Side-chain choices in a nanobody against a bacterial ribonuclease

The target is a ribonuclease from Verrucomicrobiota, or possibly one domain of it. Its site comprises a helix, neighboring loops and the stretch leading into the C-terminal tail.

Target sequence: MSNPARIVLLADFDREYLGGRSFVLGIDEAGRGALAGPVCAGAVAVSAGLYSSVAALSSLRVLNDSKQLSREARESVYGELEKLKAAGLLDFEAAFAEVAEIEKLNILAATQIAMARAAGALNARLGLNLARAGAAATLFGESPLDISKAQVIIDGREMKKFPYAHMAAVKGDARSLAVAAASVVAKVSRDRLMEALAPKYPRFGFEKHKGYGTAAHLQSLMLFGPTPEHRKSFLKKLRPDEFSGIAEQGTLF

Starting nanobody: QVQLQESGGGLVQPGGSLRLSCAASGFTSDDYVMNWVRQAPGEGREWVSSITWETGDTYYADSVKGRFTIARDNVKNTLYLLMDSLKSDDTAVYYCARLGADPGSPFRFTFSWGQGTQVTVSS

Predicted starting complex, target first:
């Protein structure tokens, strides 16, 4: 007997949490640490039938190393997710919280709003009847969790202001098939948004660094100042050794 | 830790050419931008040119576009500035400077500076 494919281990993790339900709903975010652009949430509702389909699991074999996937590999996985959605084996959604929302609230709250938007869309579209966070069991032993059609799994730590009951899975994108797929949905969707923004701000290289704090991005900030897409509260945290602020008149110094 | 040493300056006639070099060592990351910056006597520092080390993307101040070329040698860790059609206004001390992002702290970055090399353009 050969070693099991890595995708089988991801699927087995999710199967342990199905509990007779129709779906596992995985959620992850992208762009939480970026200096510019919105934060994105990806949500993937994986049907119980997908976990039993050798063909479906084989089409997702590359998902095993989602953190190390090239741009081309991530786009290929996204294409396979679209085919599986068309086949009725899963559904997925991406949602954003804009820079203005991040600035009005904070990044943790904005991330939870994006997650609620993505999960809420799937909840409505698939009739999942997701349990509300903190709902209590009845005197007859039934709880809202028992009638929900999906187990919700969120990457990382518990999201206390997320409106639905969920399990937190530390490093969930390496452990859960649904969370790993959600990580790809979030990353691809946000990267495409940042690439679409890049022509509007050609001096910033958003198509390359996706708004993260690379040396090239910091250089552009010092030469040209921030754009409307920059998270001003994040920029106040920048601390150059021996220097502060952006050079006047377009010089670094 | 980071060490930058400029060379190649000197006295040149207007219309002449020079090549500056900056030998670099002590880098722990590829996420940096190399710069040429100049300072004329009694004036502030003026940015001249930049190159993103990883990608090779180049940038120039308007005052030097078409006359100066920034280049890198990844094997030798050496930065170059090829200066053509020199003018008296180009007389300055030329510095090599590194902007690096701190991988352990996404909001911290540093500049490291060389000691400079004198360029004098006079008839």
């Amino acid at each position: 007997m050969s070693n099991p494919a890595r995708i089988v281990l991801l699927a087995d993790f999710d199967r342990e949490y199905l509990g007779g339900r129709s779906f596992v709903l995985g959620i992850d975010e992208a762009g939480r640490g970026a200096l510019a652009g919105p934060v994105c949430a990806g949500a993937v509702a994986v049907s119980a039938g997908l976990y039993s389909s050798v063909a479906a699991l084989s089409s997702l074999r590359v998902l095993n190393d989602s953190k190390q996937l090239s741009r081309e590999a991530r786009e290929s996985v996204y294409g396979e997710l679209e085919k599986l959605k068309a086949a009725g084996l899963l559904d997925f959604e991406a949602a954003f919280a804009e820079v203005a929302e991040i600035e009005k609230l904070n990044i943790l709250a904005a991330t939870q709003i994006a997650m609620a938007r993505a999960a809420g869309a799937l909840n409505a579209r698939l009739g999942l009847n997701l349990a509300r966070a903190g709902a209590a069991a009845t005197l007859f032993g039934e709880s809202p969790l028992d009638i929900s059609k999906a187990q919700v799994i969120i990457d990382g730590r518990e999201m206390k202001k997320f409106p639905y009951a969920h399990m937190a899975a530390v490093k969930g994108d390496a452990r859960s098939l649904a969370v790993a797929a959600a990580s790809v949905v979030a990353k691809v969707s946000r990267d495409r948004l940042m690439e679409a923004l890049a022509p509007k701000y050609p001096r910033f290289g958003f198509e390359k660094h996706k708004g993260y704090g690379t040396a090239a991005h910091l250089q552009s900030l010092m030469l040209f100042g921030p754009t409307p897409e920059h998270r001003k509260s994040f920029l106040k945290k920048l601390r150059p050794d021996e220097f502060s602020g952006i050079a006047e008149q377009g010089t670094l110094f | 830790q980071v060490q930058l040493q400029e060379s190649g300056g000197g006295l040149v006639q207007p219309g002449g050419s020079l090549r500056l070099s900056c030998a670099a060592s002590g880098f722990t990351s590829d996420d940096y931008v190399m710069n040429w910056v100049r300072q004329a006597p009694g004036e502030g520092r003026e940015w001249v040119s930049s190159i993103t080390w990883e990608t090779g993307d180049t940038y120039y101040a308007d005052s030097v576009k078409g006359r100066f070329t920034i280049a890198r040698d990844n094997v030798k860790n050496t930065l170059y500035l090829l200066m053509d059609s020199l003018k008296s206004d180009d007389t300055a001390v030329y510095y090599c400077a590194r902007l690096g992002a701190d991988p352990g702290s996404p909001f911290r970055f540093t500049f490291s500076w060389g000691q400079g090399t004198q360029v004098t353009v006079s008839s």

The structures here are computed rather than measured, so every effect on binding is a prediction too. Numbering runs sequentially along each chain, not by an antibody scheme.

At the start, the nanobody's CDR1 lies against the target helix around Ala215 and Gln219, while CDR3 runs alongside target Leu238 to Asp241. Each round makes one substitution in the running best.

What does G100S do in CDR3, where the glycine has no lasting contact with the target?

Prediction: It stabilizes the complex and is carried forward. Ser100 only grazes target Ala215, but binder Phe109 gains packing against target Arg239. Replacing a flexible glycine may help the loop hold its shape.

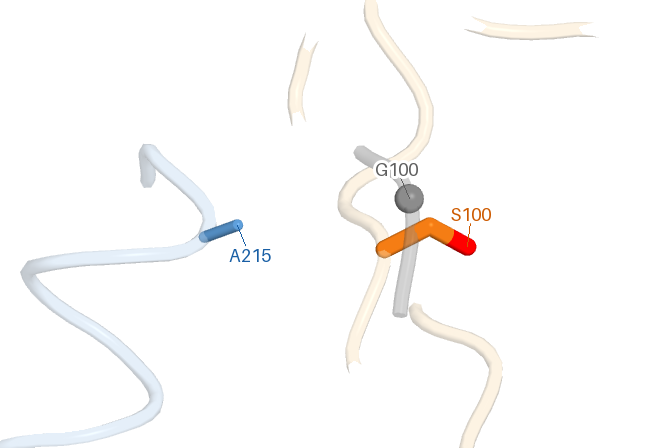
G100S beside target Ala215, with the old side chain gray, the new one orange and target residues blue. Here and below, any dashes link polar atoms that lie close in one sampled model; the description keeps to bonds found in a majority of the models.

In CDR3, Phe107 rests against target Leu35, Phe234, Lys237 and Leu238, and its backbone hydrogen-bonds to that of Arg239. How does F107L fare?

Prediction: The complex is destabilized, and phenylalanine stays. Leucine keeps the backbone bond but loses target Leu35 and Phe234, suggesting that it is too small to span this hydrophobic patch.

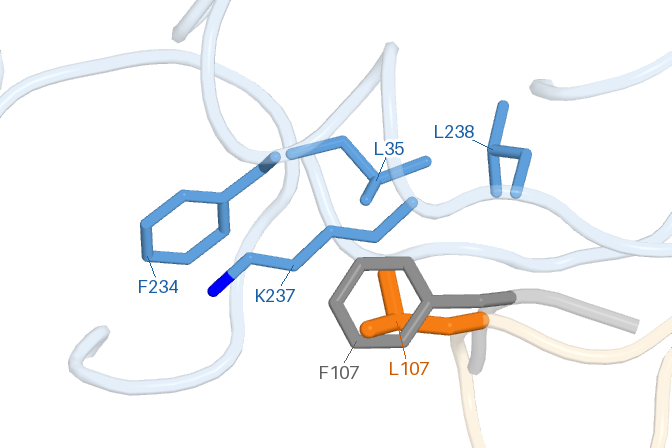
F107L with target Leu35, Phe234, Lys237 and Leu238.

Asp57 in CDR2 forms a salt bridge with target Lys208. What follows from D57W?

Prediction: Tryptophan destabilizes the complex and is dropped. It merely brushes target Glu207, and the nanobody shifts, gaining some packing around CDR2 but losing some along CDR3. The charge pair probably helps position the binder.

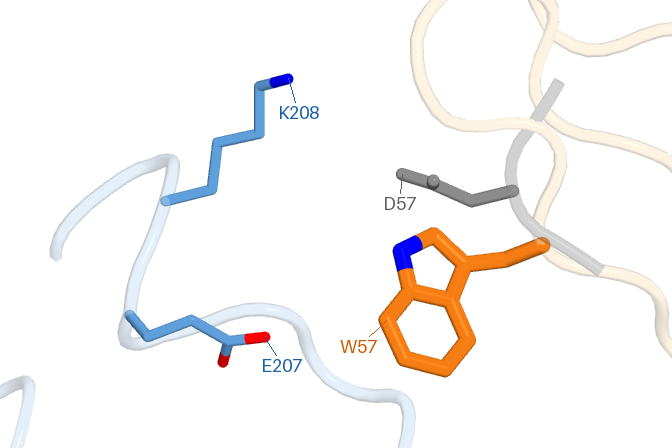
D57W with target Glu207 and Lys208.

Phe111 in CDR3 makes only glancing contact with Ile246, Ala247 and Phe253 in the target's tail. What about F111S?

Prediction: The complex is strongly destabilized, so the running best stands. The variant has no reliably modeled position on the target. One possibility is that a small polar side chain leaves the tail without a hydrophobic surface to settle on.

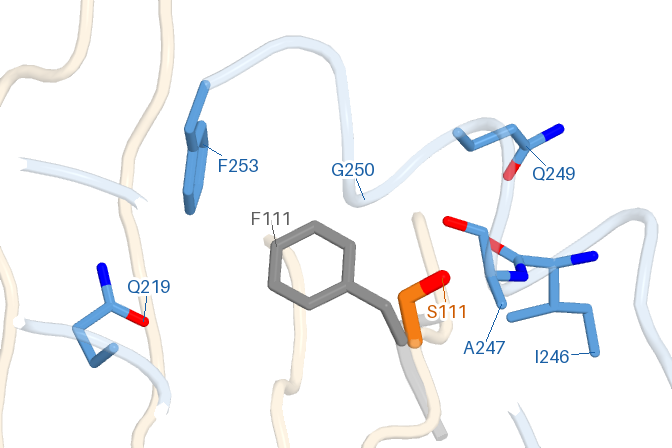
F111S laid onto the earlier pose, near target Ile246, Ala247 and Phe253.

Binder Phe109 nestles among target Leu218, Leu238, Arg239 and Pro240, pairing its backbone with those of Arg239 and Asp241. What does N in its place, F109N, bring?

Prediction: A large destabilization rules it out. Asparagine touches target Leu218 and Phe243, but the backbone bonds vanish, including the one from binder Phe107. The ring likely holds the target loop where the backbones can pair.

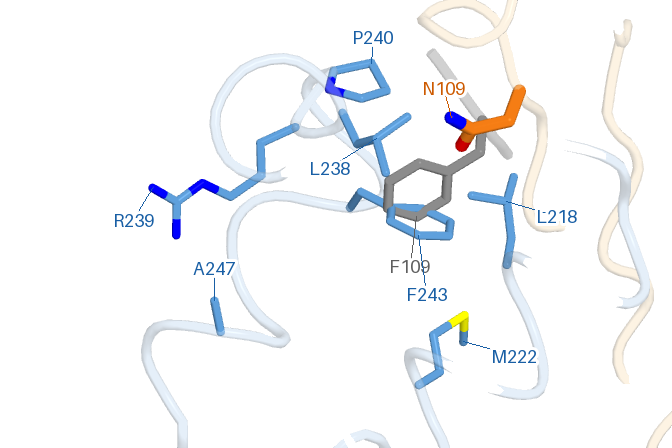
F109N with target Leu218, Leu238, Arg239, Pro240 and Phe243.

Arg108 in CDR3 sits near target Arg239, another positive charge. How does the complex respond to R108Y?

Prediction: It is sharply destabilized, and arginine remains. No dependable bound arrangement emerges. Removing a like charge might be expected to help, so the contacts do not explain this result.

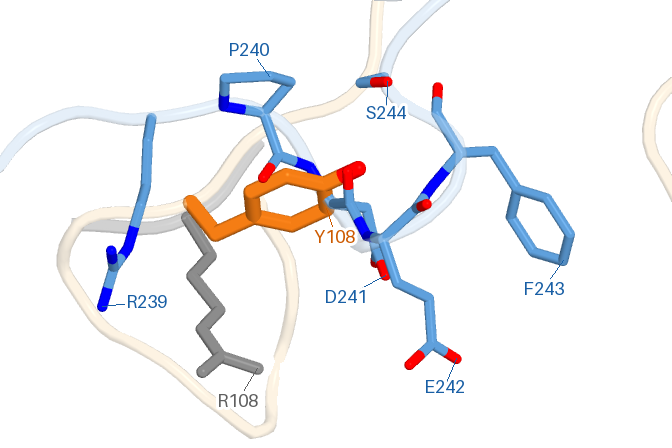
R108Y laid onto the earlier pose, alongside target Arg239 through Ser244.

Leu99 in CDR3 lies on Leu218, Gln219 and Met222 of the target helix. What happens when L99I moves the side chain's branch point?

Prediction: The substitution destabilizes the complex and is set aside. Isoleucine keeps target Met222 and reaches Phe253 but leaves Leu218 and Gln219, while binder Phe107 loses its backbone bond. Branching nearer the backbone seems to fit this helix less well.

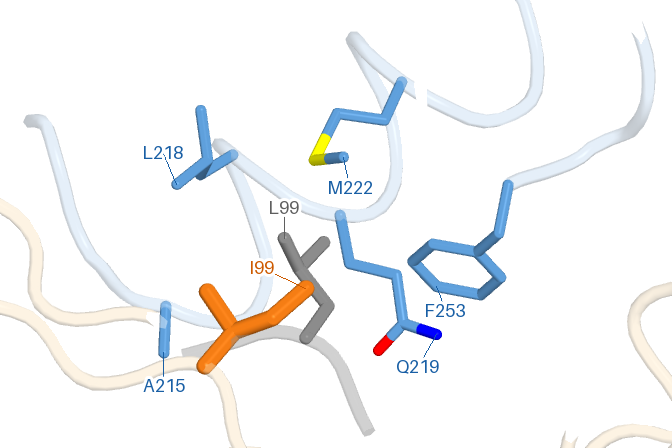
L99I with target Leu218, Gln219, Met222 and Phe253.

Back at binder Phe111, with its light touch on target Ile246, Ala247 and Phe253, what does F111I do?

Prediction: Isoleucine stabilizes the complex and joins the running best. It packs against target Met222, Thr251 and Leu252 and makes a backbone hydrogen bond to Ser244, although binder Ser50 loses its bond to target Gln219. Taken with F111S, this suggests that the position favors a hydrophobic group more compact than a ring.

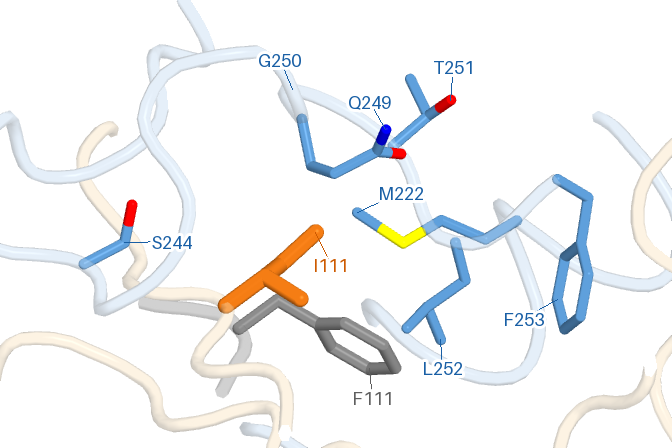
F111I with target Met222, Ser244, Thr251 and Leu252.

Binder Phe107 still covers target Leu35, Phe234, Lys237 and Leu238 and bonds to the Arg239 backbone. Where does F107P lead?

Prediction: It leads to a less stable complex and is not kept. The binder shifts, proline meets target Leu35 and Gly213, and both binder positions 107 and 109 lose their backbone bonds to Arg239. Proline has neither an aromatic ring nor a backbone NH, and it constrains the loop; any of these could contribute.

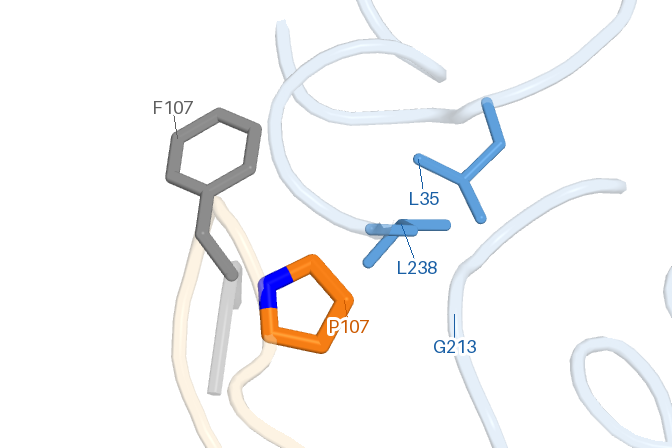
F107P with target Leu35, Gly213 and Leu238, the old binder laid onto the new pose.

Asn35 in CDR1 hydrogen-bonds to target Gln219. What is the effect of N35L?

Prediction: Stability falls, so asparagine is retained. The leucine only skims target Met222, which binder Leu99 stops touching. Binder Ser50 regains its bond to Gln219, but that apparently cannot make up for the lost amide pairing and packing.

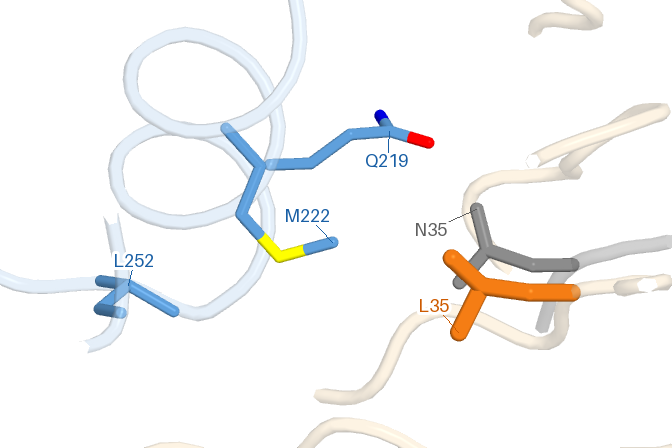
N35L with target Gln219, Met222 and Leu252.

Ser105 in CDR3 has no consistent partner on the target. What comes of S105R?

Prediction: The complex is stabilized, and the variant becomes the running best. Arg105 forms a salt bridge with target Asp241, probably because it supplies both reach and opposite charge. Binder Val33, Arg108 and Ile111 gain packing, though Ile111 gives up its bond to target Ser244.

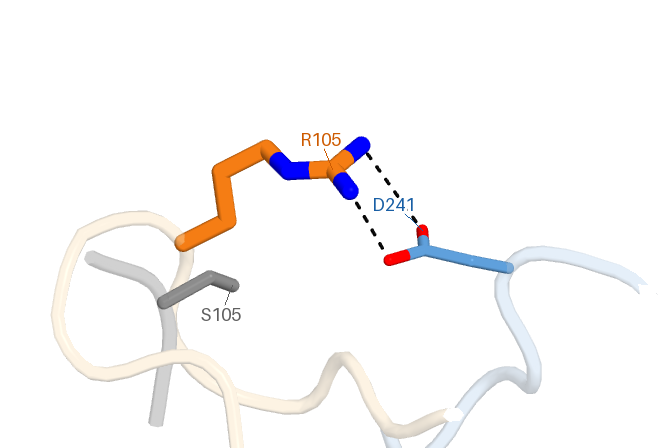
S105R with target Asp241.

Ser50 in CDR2 now scarcely reaches target Gln219. How does S50Y compare?

Prediction: Tyrosine stabilizes the complex and is kept. It lies against target Gln219 and Leu223, plausibly filling space over the helix that serine leaves open.

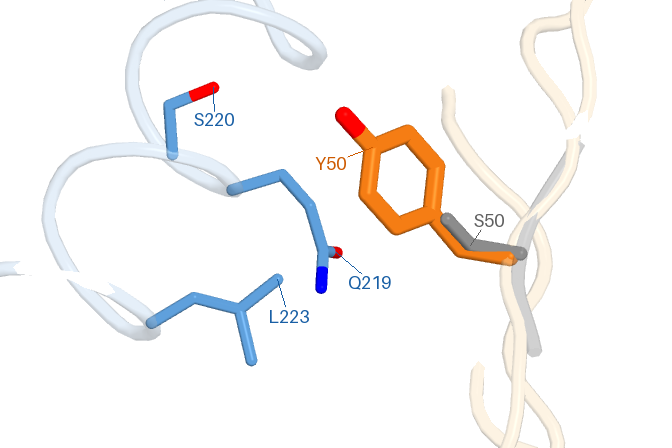
S50Y with target Gln219, Ser220 and Leu223.

Binder Asn35 now touches target Leu252 as well as hydrogen-bonding to Gln219. What should we expect from N35D?

Prediction: Aspartate greatly destabilizes the complex and is discarded. The variant cannot be placed on the target with confidence. It keeps asparagine's shape but loses the side-chain hydrogen-bond donor and may bury an unpaired charge. Like N35L, it points to a need for a neutral polar group.

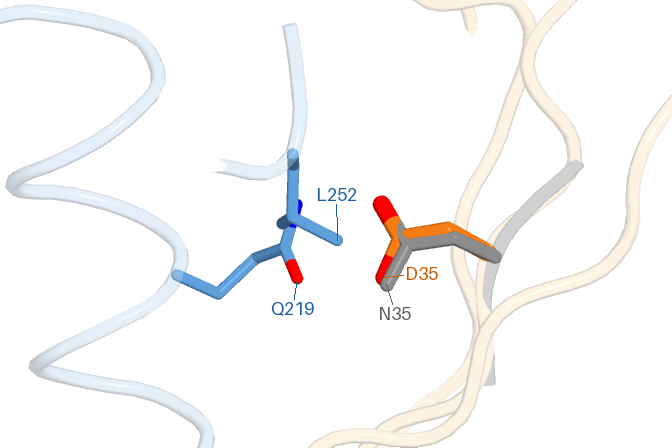
N35D laid onto the earlier pose, with target Gln219 and Leu252.

Thr110 in CDR3 lightly touches target Asp241. What does T110S do?

Prediction: Stability is essentially unchanged, and the running best keeps threonine. Serine makes no persistent contact, so threonine's extra methyl group appears to contribute little.

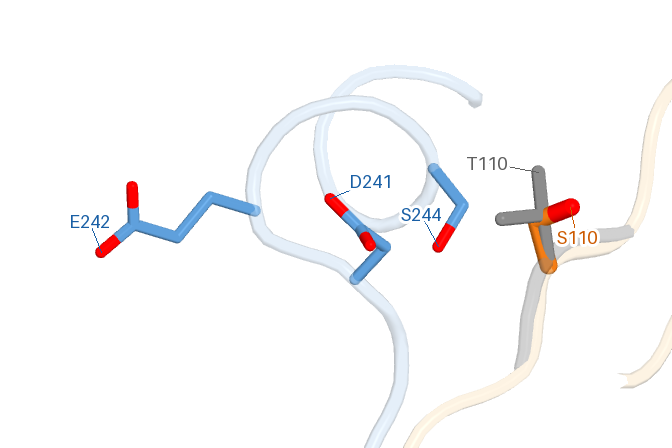
T110S with target Asp241, Glu242 and Ser244.

Binder Phe109 now contacts target Leu218, Met222, Leu238, Arg239 and Pro240, with backbone bonds to Arg239 and Asp241. How does F109L fare?

Prediction: It heavily destabilizes the complex, and phenylalanine stays. Like asparagine, leucine touches only target Leu218 and Phe243 and loses the backbone pairing, while binder Asn35, Arg45 and Leu99 also lose packing. Hydrophobicity alone seems insufficient without the ring's size and flat shape.

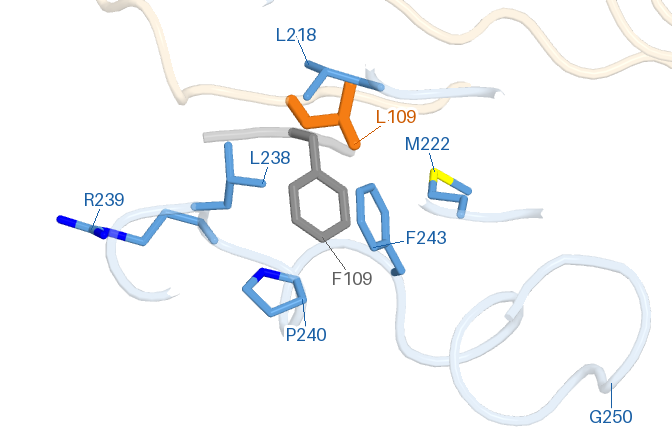
F109L with target Leu218, Met222, Leu238, Pro240 and Phe243.

The best design overall combines S50Y, G100S, S105R and F111I, and is predicted to form a far more stable complex than the starting nanobody.

Final sequence: QVQLQESGGGLVQPGGSLRLSCAASGFTSDDYVMNWVRQAPGEGREWVSYITWETGDTYYADSVKGRFTIARDNVKNTLYLLMDSLKSDDTAVYYCARLSADPGRPFRFTISWGQGTQVTVSS

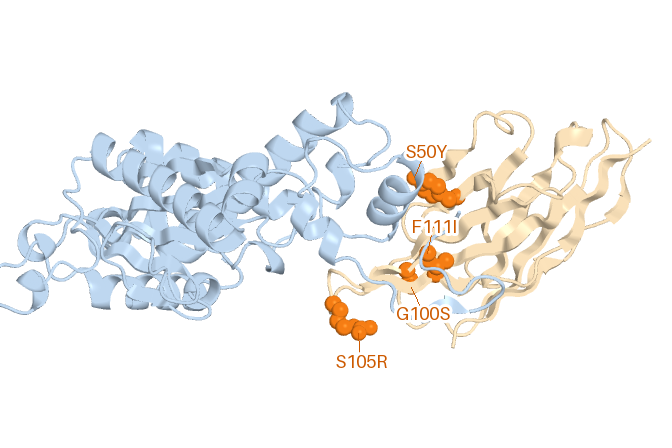
The final complex, with the target pale blue, the binder pale orange and side chains that differ from the start as orange spheres.

What, then, does this target want from a binder? The predictions favor phenylalanines at binder positions 107 and 109, covering hydrophobic surface while the CDR3 backbone pairs with target Arg239 and Asp241. Along the target helix, they favor leucine at binder position 99, a broad tyrosine at 50 and a neutral amide at 35 facing target Gln219. Toward the tail, they prefer a compact hydrophobic isoleucine at 111.

They also favor complementary charges, binder Asp57 with target Lys208 and binder Arg105 with target Asp241, along with serine at 100 and, for unclear reasons, arginine at 108. Position 110 accepts threonine or serine. They argue against removing either anchoring ring, moving the branch at 99, trading the charges at 57 or 108 for aromatics, and placing serine at 111 or leucine or aspartate at 35.